# Mutations in a minibinder against the toxin CcdB

Target, the toxin CcdB from Microvirga: MAQFDVYAGIGRTKGYVVDLQSGLLDRLAARVVAPMIPSDNAAIISGLTPLVRFKGDEFLLLTYQLASVPARELQRPIGSLASDQDAIKRALDILFLGF

Starting binder, 90 residues: SNNVSFEELKKAFIEALERVRKLIIESIGEEAKEEIENYEGLLEAYGVDAEKLKEIKNKEDLLKFMKDIRDESFELFIMVLAQITSIINQ

Computed backbone of the complex, before any changes:
Amino acid sequence: MAQFDVYAGIGRTKGYVVDLQSGLLDRLAARVVAPMIPSDNAAIISGLTPLVRFKGDEFLLLTYQLASVPARELQRPIGSLASDQDAIKRALDILFLGF
Amino acid sequence: SNNVSFEELKKAFIEALERVRKLIIESIGEEAKEEIENYEGLLEAYGVDAEKLKEIKNKEDLLKFMKDIRDESFELFIMVLAQITSIINQ
């Protein structure tokens, strides 16, 4: 598993999640993820909800819904958002500024 | 849309560091406990200067410190940010 890998079917969620975790301590049992929701199913918040393309469709990354999930629930990556990492990192900065 | 006080945010930040430390110990075992004996040790293990914690006097200082964490280790940054979000939204 690698940072920005995309997974489907976490719990009862039909959407995707992106794994935001990376690290020097690769033995972590939990990973921080954020949901990817079809772009017409959530409100755009400038900078905070980056618009990404994945498998031909548009999604909003809901960075304000960060969650820690057991690493064993992230079985088979179906793609990657590594090419969007600058926008994702900026969104996480924006999240922190909102406190 | 939460606009918490500096004191509330700093308290959440310190608690978040402690929660992340515990998660790492739970994940990779008691061997990690010797390297990260406290939240200052956690910061140092990730390359972040823990002495700068003493210099945080306002939200701007805290924001700059979080950016220092982000620049040194995105792993630590994302874990701490997730915990802060959880603590504030309780």

The site included a hydrophobic stretch at the target's C terminus, with Leu92, Leu95, Phe96, Leu97 and Phe99 beside the charged Lys89 and Asp93. It also took in the target's Val32, Leu66 and a loop of mixed polarity from Leu20 to Ala29. The binder faced it mainly with helices 1, 5 and 6. All structures and binding outcomes here were computed, not measured.

## Design 1: Leu62Gln

With Leu62Gln introduced, the predicted verdict for binding was impairment. Leu62, in binder helix 5, had only grazed the target's Phe96, and the mutant could not be placed reliably on the target. A polar side chain may have disturbed the binder's own packing. The starting design was kept.

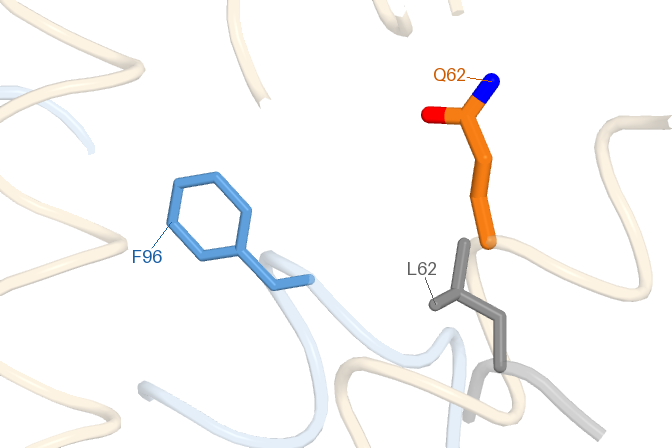
Leu62Gln, with the old side chain in gray, the new one in orange and the target's Phe96 in blue. These views use one predicted model apiece and draw its polar contacts as dashes; the description keeps to bonds found in a majority of the models.

## Design 2: Ile78Val/Thr85Leu

When the binder carried Ile78Val/Thr85Leu, its predicted affinity rose. In helix 6, Ile78 had packed against the target's Leu20, Gln21, Val32 and Leu92, whereas valine kept only Val32. Thr85 had brushed the target's Leu95 and Phe99, while leucine packed against both and against Leu66. Leucine plausibly suited this hydrophobic patch better than polar threonine, although neither mutation was tested alone. Both were carried forward.

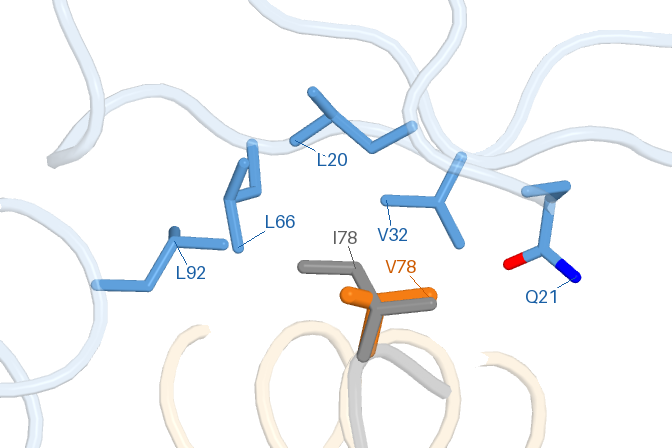
Ile78Val with the target's Leu20, Gln21, Val32, Leu66 and Leu92.

## Design 3: Met79Glu

With Met79Glu applied to the best design so far, predicted binding went down. Met79 in helix 6 had rested on the target's Leu28. Glutamate instead touched the target's Val32 and hydrogen-bonded to its Gln21 and Ser68. Those bonds probably did not repay the cost of partly burying a charge, and methionine stayed.

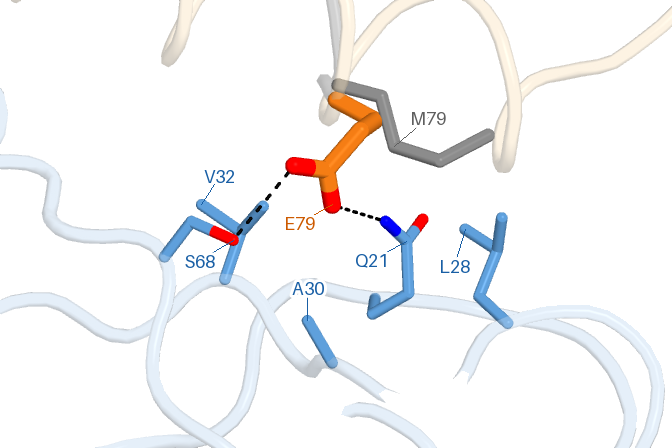
Met79Glu with the target's Gln21, Leu28, Val32 and Ser68.

## Design 4: Asn2Ser/Leu63Lys

The computed verdict on Asn2Ser/Leu63Lys was essentially no change in binding. Binder residue 2, in a loop, only skimmed the target's C terminus in either form. In helix 5, Lys63 kept leucine's packing against the target's Phe96 and Leu97 and added a hydrogen bond to the Leu97 backbone. Its aliphatic stem may have stood in for leucine. Neither mutation was adopted.

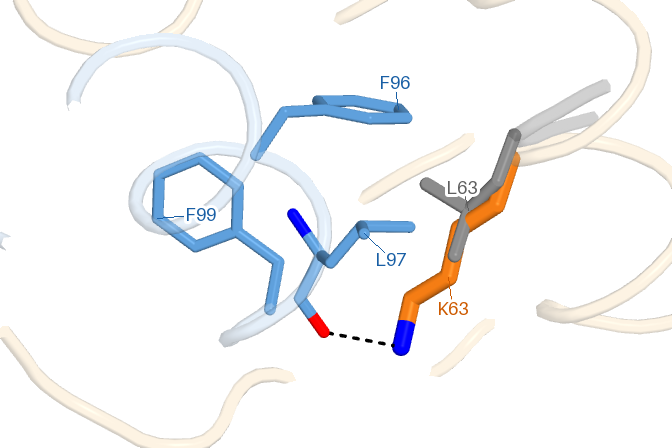
Leu63Lys with the target's Phe96, Leu97 and Phe99.

## Design 5: Phe74Tyr/Glu75Lys

When the binder carried Phe74Tyr/Glu75Lys, its predicted affinity fell sharply. In helix 6, Phe74 had packed against the target's Gln3, Lys89 and Leu92, and Glu75 had just reached its Ser22. The mutant gave no trustworthy model of the complex, and the effects of the added hydroxyl and the reversed charge could not be separated. Both were dropped.

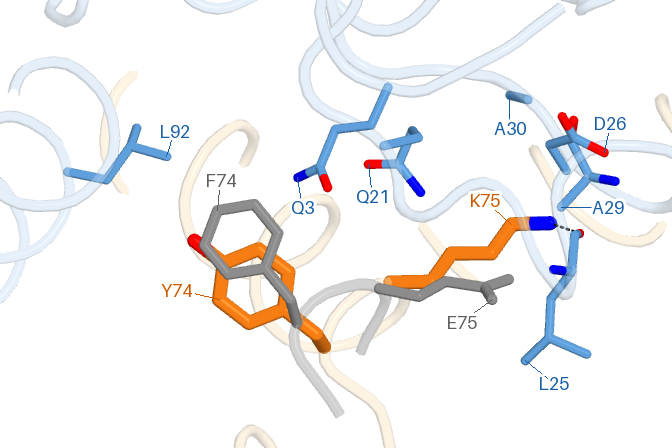
Phe74Tyr/Glu75Lys with the target's Gln3, Gln21, Leu25, Asp26 and Leu92.

## Design 6: Lys67Leu

Applying Lys67Leu sent predicted binding down. Both side chains at this helix 5 position packed against the target's Phe96, so the contacts did not explain the loss. Lysine was retained.

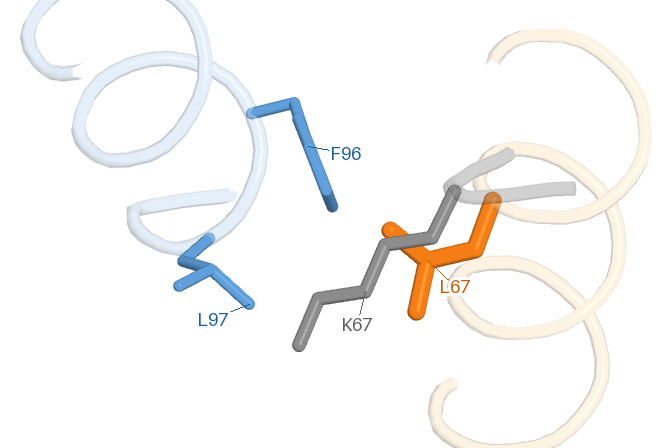
Lys67Leu with the target's Phe96 and Leu97.

## Design 7: Leu9Ile

Introducing Leu9Ile was predicted to impair binding. This helix 1 residue still met the target's Phe99, but the binder's Lys59 lost its packing there. Branching closer to the backbone may have altered the fit around the ring. Leucine stayed.

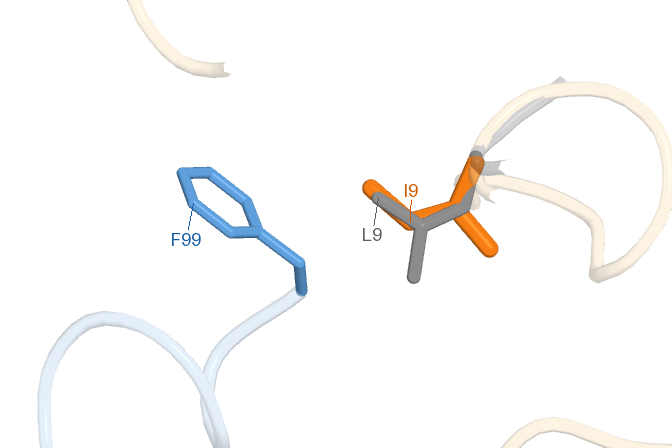
Leu9Ile with the target's Phe99.

## Design 8: Ser27Lys

With Ser27Lys in the binder, affinity was expected to fall. Ser27 in helix 1 had packed against the target's Leu28 and Ala29 and hydrogen-bonded to the Ala29 backbone. Lysine lost that bond and lay against the target's Arg27 and Leu28. The missing bond and the neighboring positive charges may both have hurt, and serine was kept.

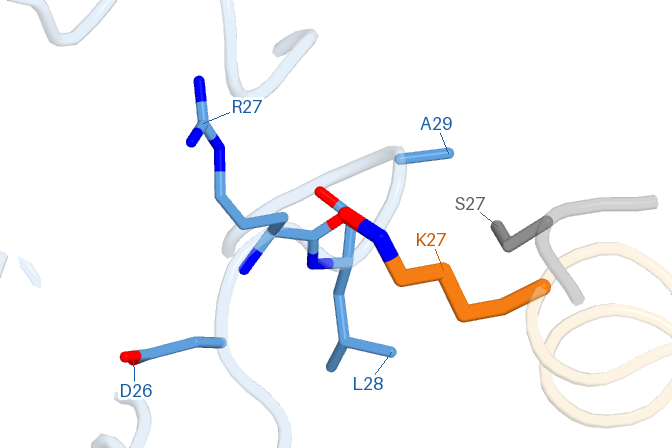
Ser27Lys with the target's Asp26, Arg27, Leu28 and Ala29.

## Design 9: Lys67Trp

With Lys67Trp applied, modelled binding went down. Tryptophan gave up lysine's packing against the target's Phe96 and only grazed its Asp93. The binder's Tyr46 gained a contact with the target's Leu25, but binder Lys59 and Leu81 lost packing against target Phe99, as did binder Phe77 against target Phe96. The bulky ring seemed to shift the interface, and lysine again stayed.

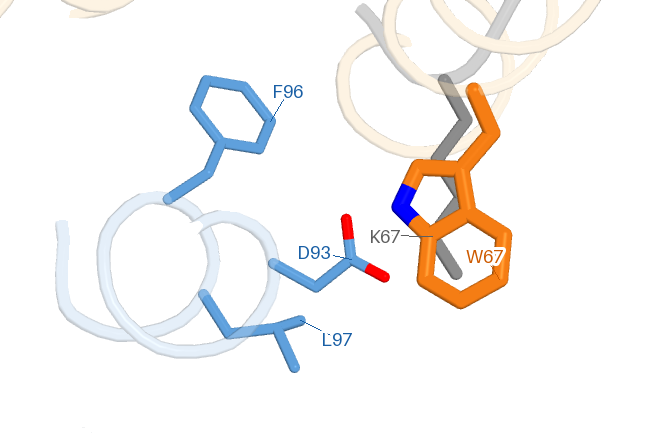
Lys67Trp with the target's Asp93, Phe96 and Leu97.

## Design 10: Glu75Asp

With Glu75Asp introduced, the predicted verdict for binding was a large improvement. Glutamate had made only glancing contact with the target's Ser22. Aspartate hydrogen-bonded to the target's Gln21 and Ser22, including the Ser22 backbone, and packed against its Ser22 and Leu25. Since the charge was unchanged, the gain probably came from geometry, with the shorter side chain placing its carboxylate where the loop could bond to it. This became the best design so far.

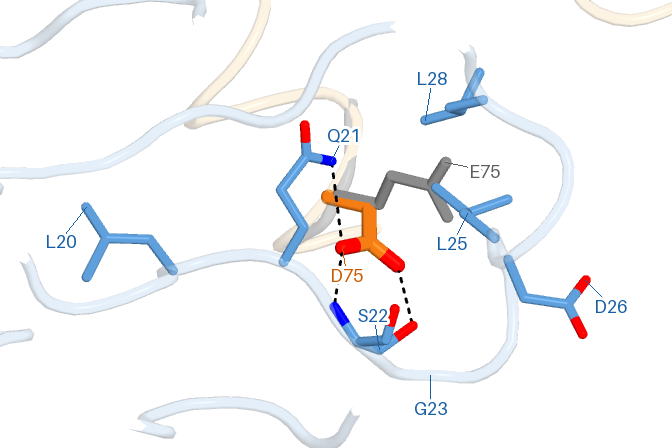
Glu75Asp with the target loop, including Gln21, Ser22 and Leu25.

## Design 11: Phe74Leu

When the binder carried Phe74Leu, its computed affinity fell. Phenylalanine had packed against the target's Lys89 and Leu92, whereas leucine only brushed these and Gln3. Binder Met66 gained target Phe99, but binder Lys67 lost target Phe96. Leucine was probably too small to replace the ring, which was retained.

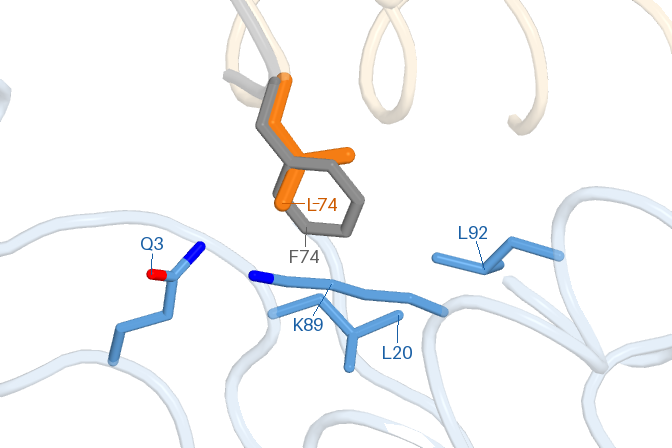
Phe74Leu with the target's Gln3, Leu20, Lys89 and Leu92.

## Design 12: Phe77Ala

Applying Phe77Ala lowered predicted binding. Alanine in helix 6 still touched the target's Phe96, but the binder's Leu63 and Lys67 no longer did, and its Arg70 lost packing against target Asp93. New contacts from binder Met66 to target Phe99 and from binder Lys67 to target Leu97 did not compensate. Phe77 may have braced helix 5, and it was kept.

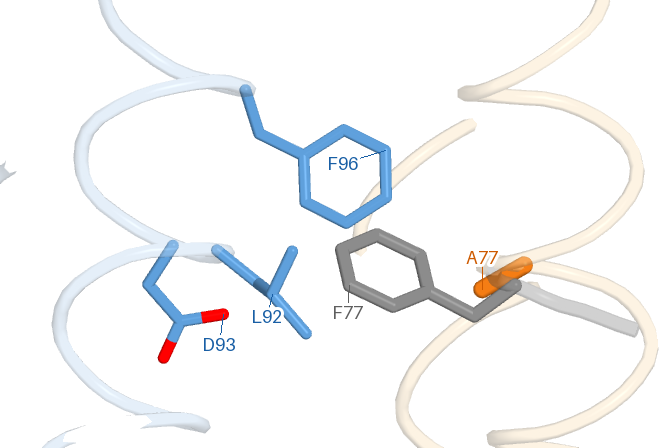
Phe77Ala with the target's Leu92, Asp93 and Phe96.

## Design 13: Phe74Tyr/Ala82Gly

For Phe74Tyr/Ala82Gly, the computed verdict was impaired binding. Tyrosine preserved the packing against the target's Lys89 and Leu92. Further along helix 6, glycine lost alanine's contact with the target's Val32 and scarcely reached its Leu66. Hydrogen bonds from the binder's Ile28 backbone to target Arg27 and from binder Asp75 to target Gln21 disappeared, as did packing between binder Arg70 and target Asp93. Glycine may have loosened the helix, but tyrosine could also have contributed. Neither was adopted.

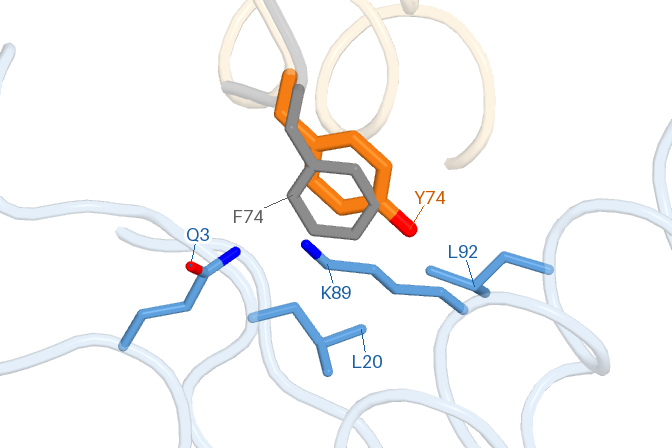
Phe74Tyr with the target's Gln3, Leu20, Lys89 and Leu92.

## Design 14: Ile28Tyr

With Ile28Tyr in the binder, affinity was predicted to rise. This helix 1 residue still packed against the target's Arg27, though its backbone hydrogen bond was gone. Binder Leu23 gained contacts with target Ala29 and Ala30, and binder Glu26 with Ala29, while binder Leu81 lost target Phe96. Aromatic rings pair well with arginine, and helix 1 may also have settled closer to the loop. The mutation was carried forward.

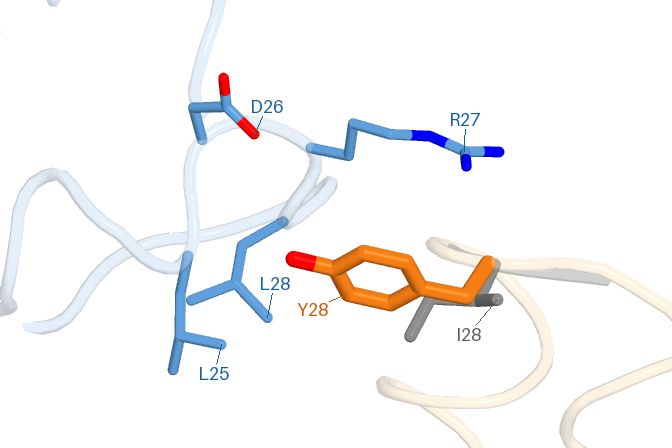
Ile28Tyr with the target's Leu25, Asp26, Arg27 and Leu28.

## Design 15: Tyr28Phe

With Tyr28Phe applied, predicted binding stayed about flat. Phenylalanine lay against the target's Arg27 as tyrosine had, suggesting that the ring mattered more than the hydroxyl. Tyrosine was kept.

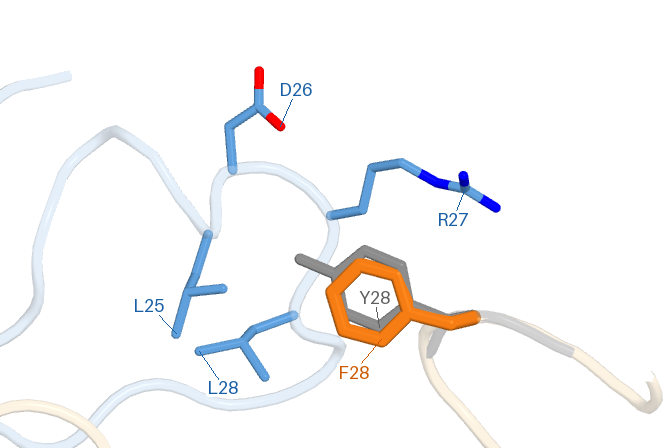
Tyr28Phe with the target's Leu25, Asp26, Arg27 and Leu28.

## Design 16: Phe74Asn/Leu81Phe

Introducing Phe74Asn/Leu81Phe was predicted to impair binding severely. Asn74 traded packing against the target's Lys89 and Leu92 for a hydrogen bond to its Gln3. Also in helix 6, Phe81 met only the target's Phe96, where leucine had bridged its Leu66, Leu95 and Phe99. The binder's Leu23 and Glu26 lost their contacts, although its Leu42 reached target Leu24 and its Leu63 and Met66 reached target Phe99. Either mutation could have unseated the helix, and both were dropped.

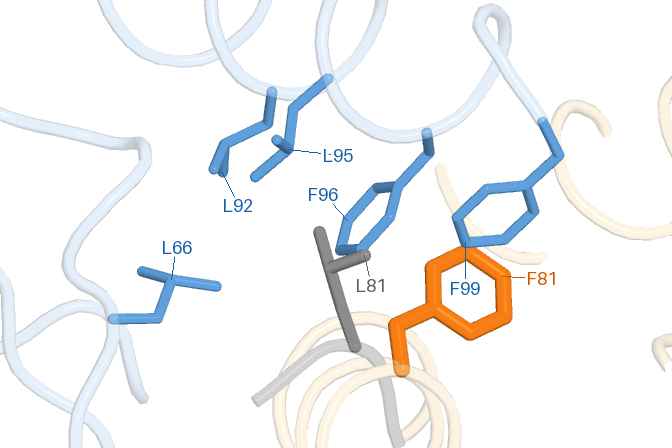
Leu81Phe with the target's Leu66, Leu92, Leu95, Phe96 and Phe99.

## The final design

Design 14 was the best overall. It carried Ile28Tyr/Glu75Asp/Ile78Val/Thr85Leu and was predicted to bind far better than the starting design.

Final sequence: SNNVSFEELKKAFIEALERVRKLIIESYGEEAKEEIENYEGLLEAYGVDAEKLKEIKNKEDLLKFMKDIRDESFDLFVMVLAQILSIINQ

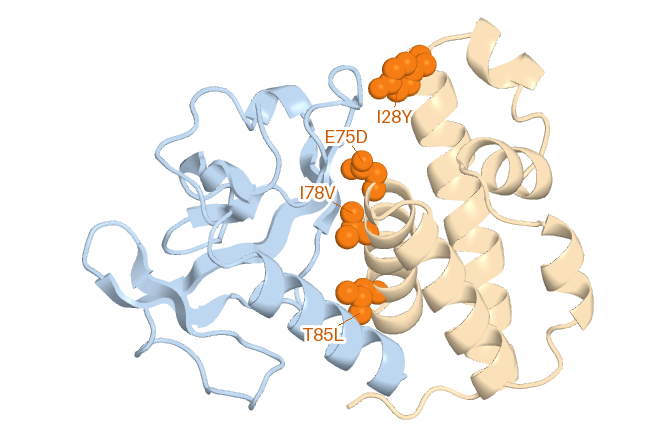
The final complex, with the target in pale blue, the binder in pale orange and the side chains that differ from the start as orange spheres.

## What CcdB wants from a binder

The predictions favored a hydrophobic face on binder helix 6: phenylalanine at 74 against the target's Lys89 and Leu92, phenylalanine at 77 against its Phe96, and leucines at 81 and 85 over its Leu66, Leu95 and Phe99. The binder's Val78, Met79 and Ala82 covered target Val32. Positions 78, 81, 82 and 85 were changed only in pairs, so their individual preferences remained less certain.

At the target's loop, the models favored short hydrogen-bonding side chains on the binder, above all Asp75 and also Ser27, with an aromatic ring at binder position 28 against target Arg27. Near the target's C terminus they preferred Leu9 and Lys67 on the binder and tolerated lysine at 63. The final design also kept a salt bridge from binder Arg70, which was never varied, to target Asp93.

The predictions argued against smaller side chains at binder positions 74 and 77, glutamate at 79, lysine at 27, glutamine at 62, isoleucine at 9, and leucine or tryptophan at 67. Neither extra hydrophobicity nor extra hydrogen bonds ensured a predicted gain, which seemed to depend on side chains of a length and shape that fitted their part of the site.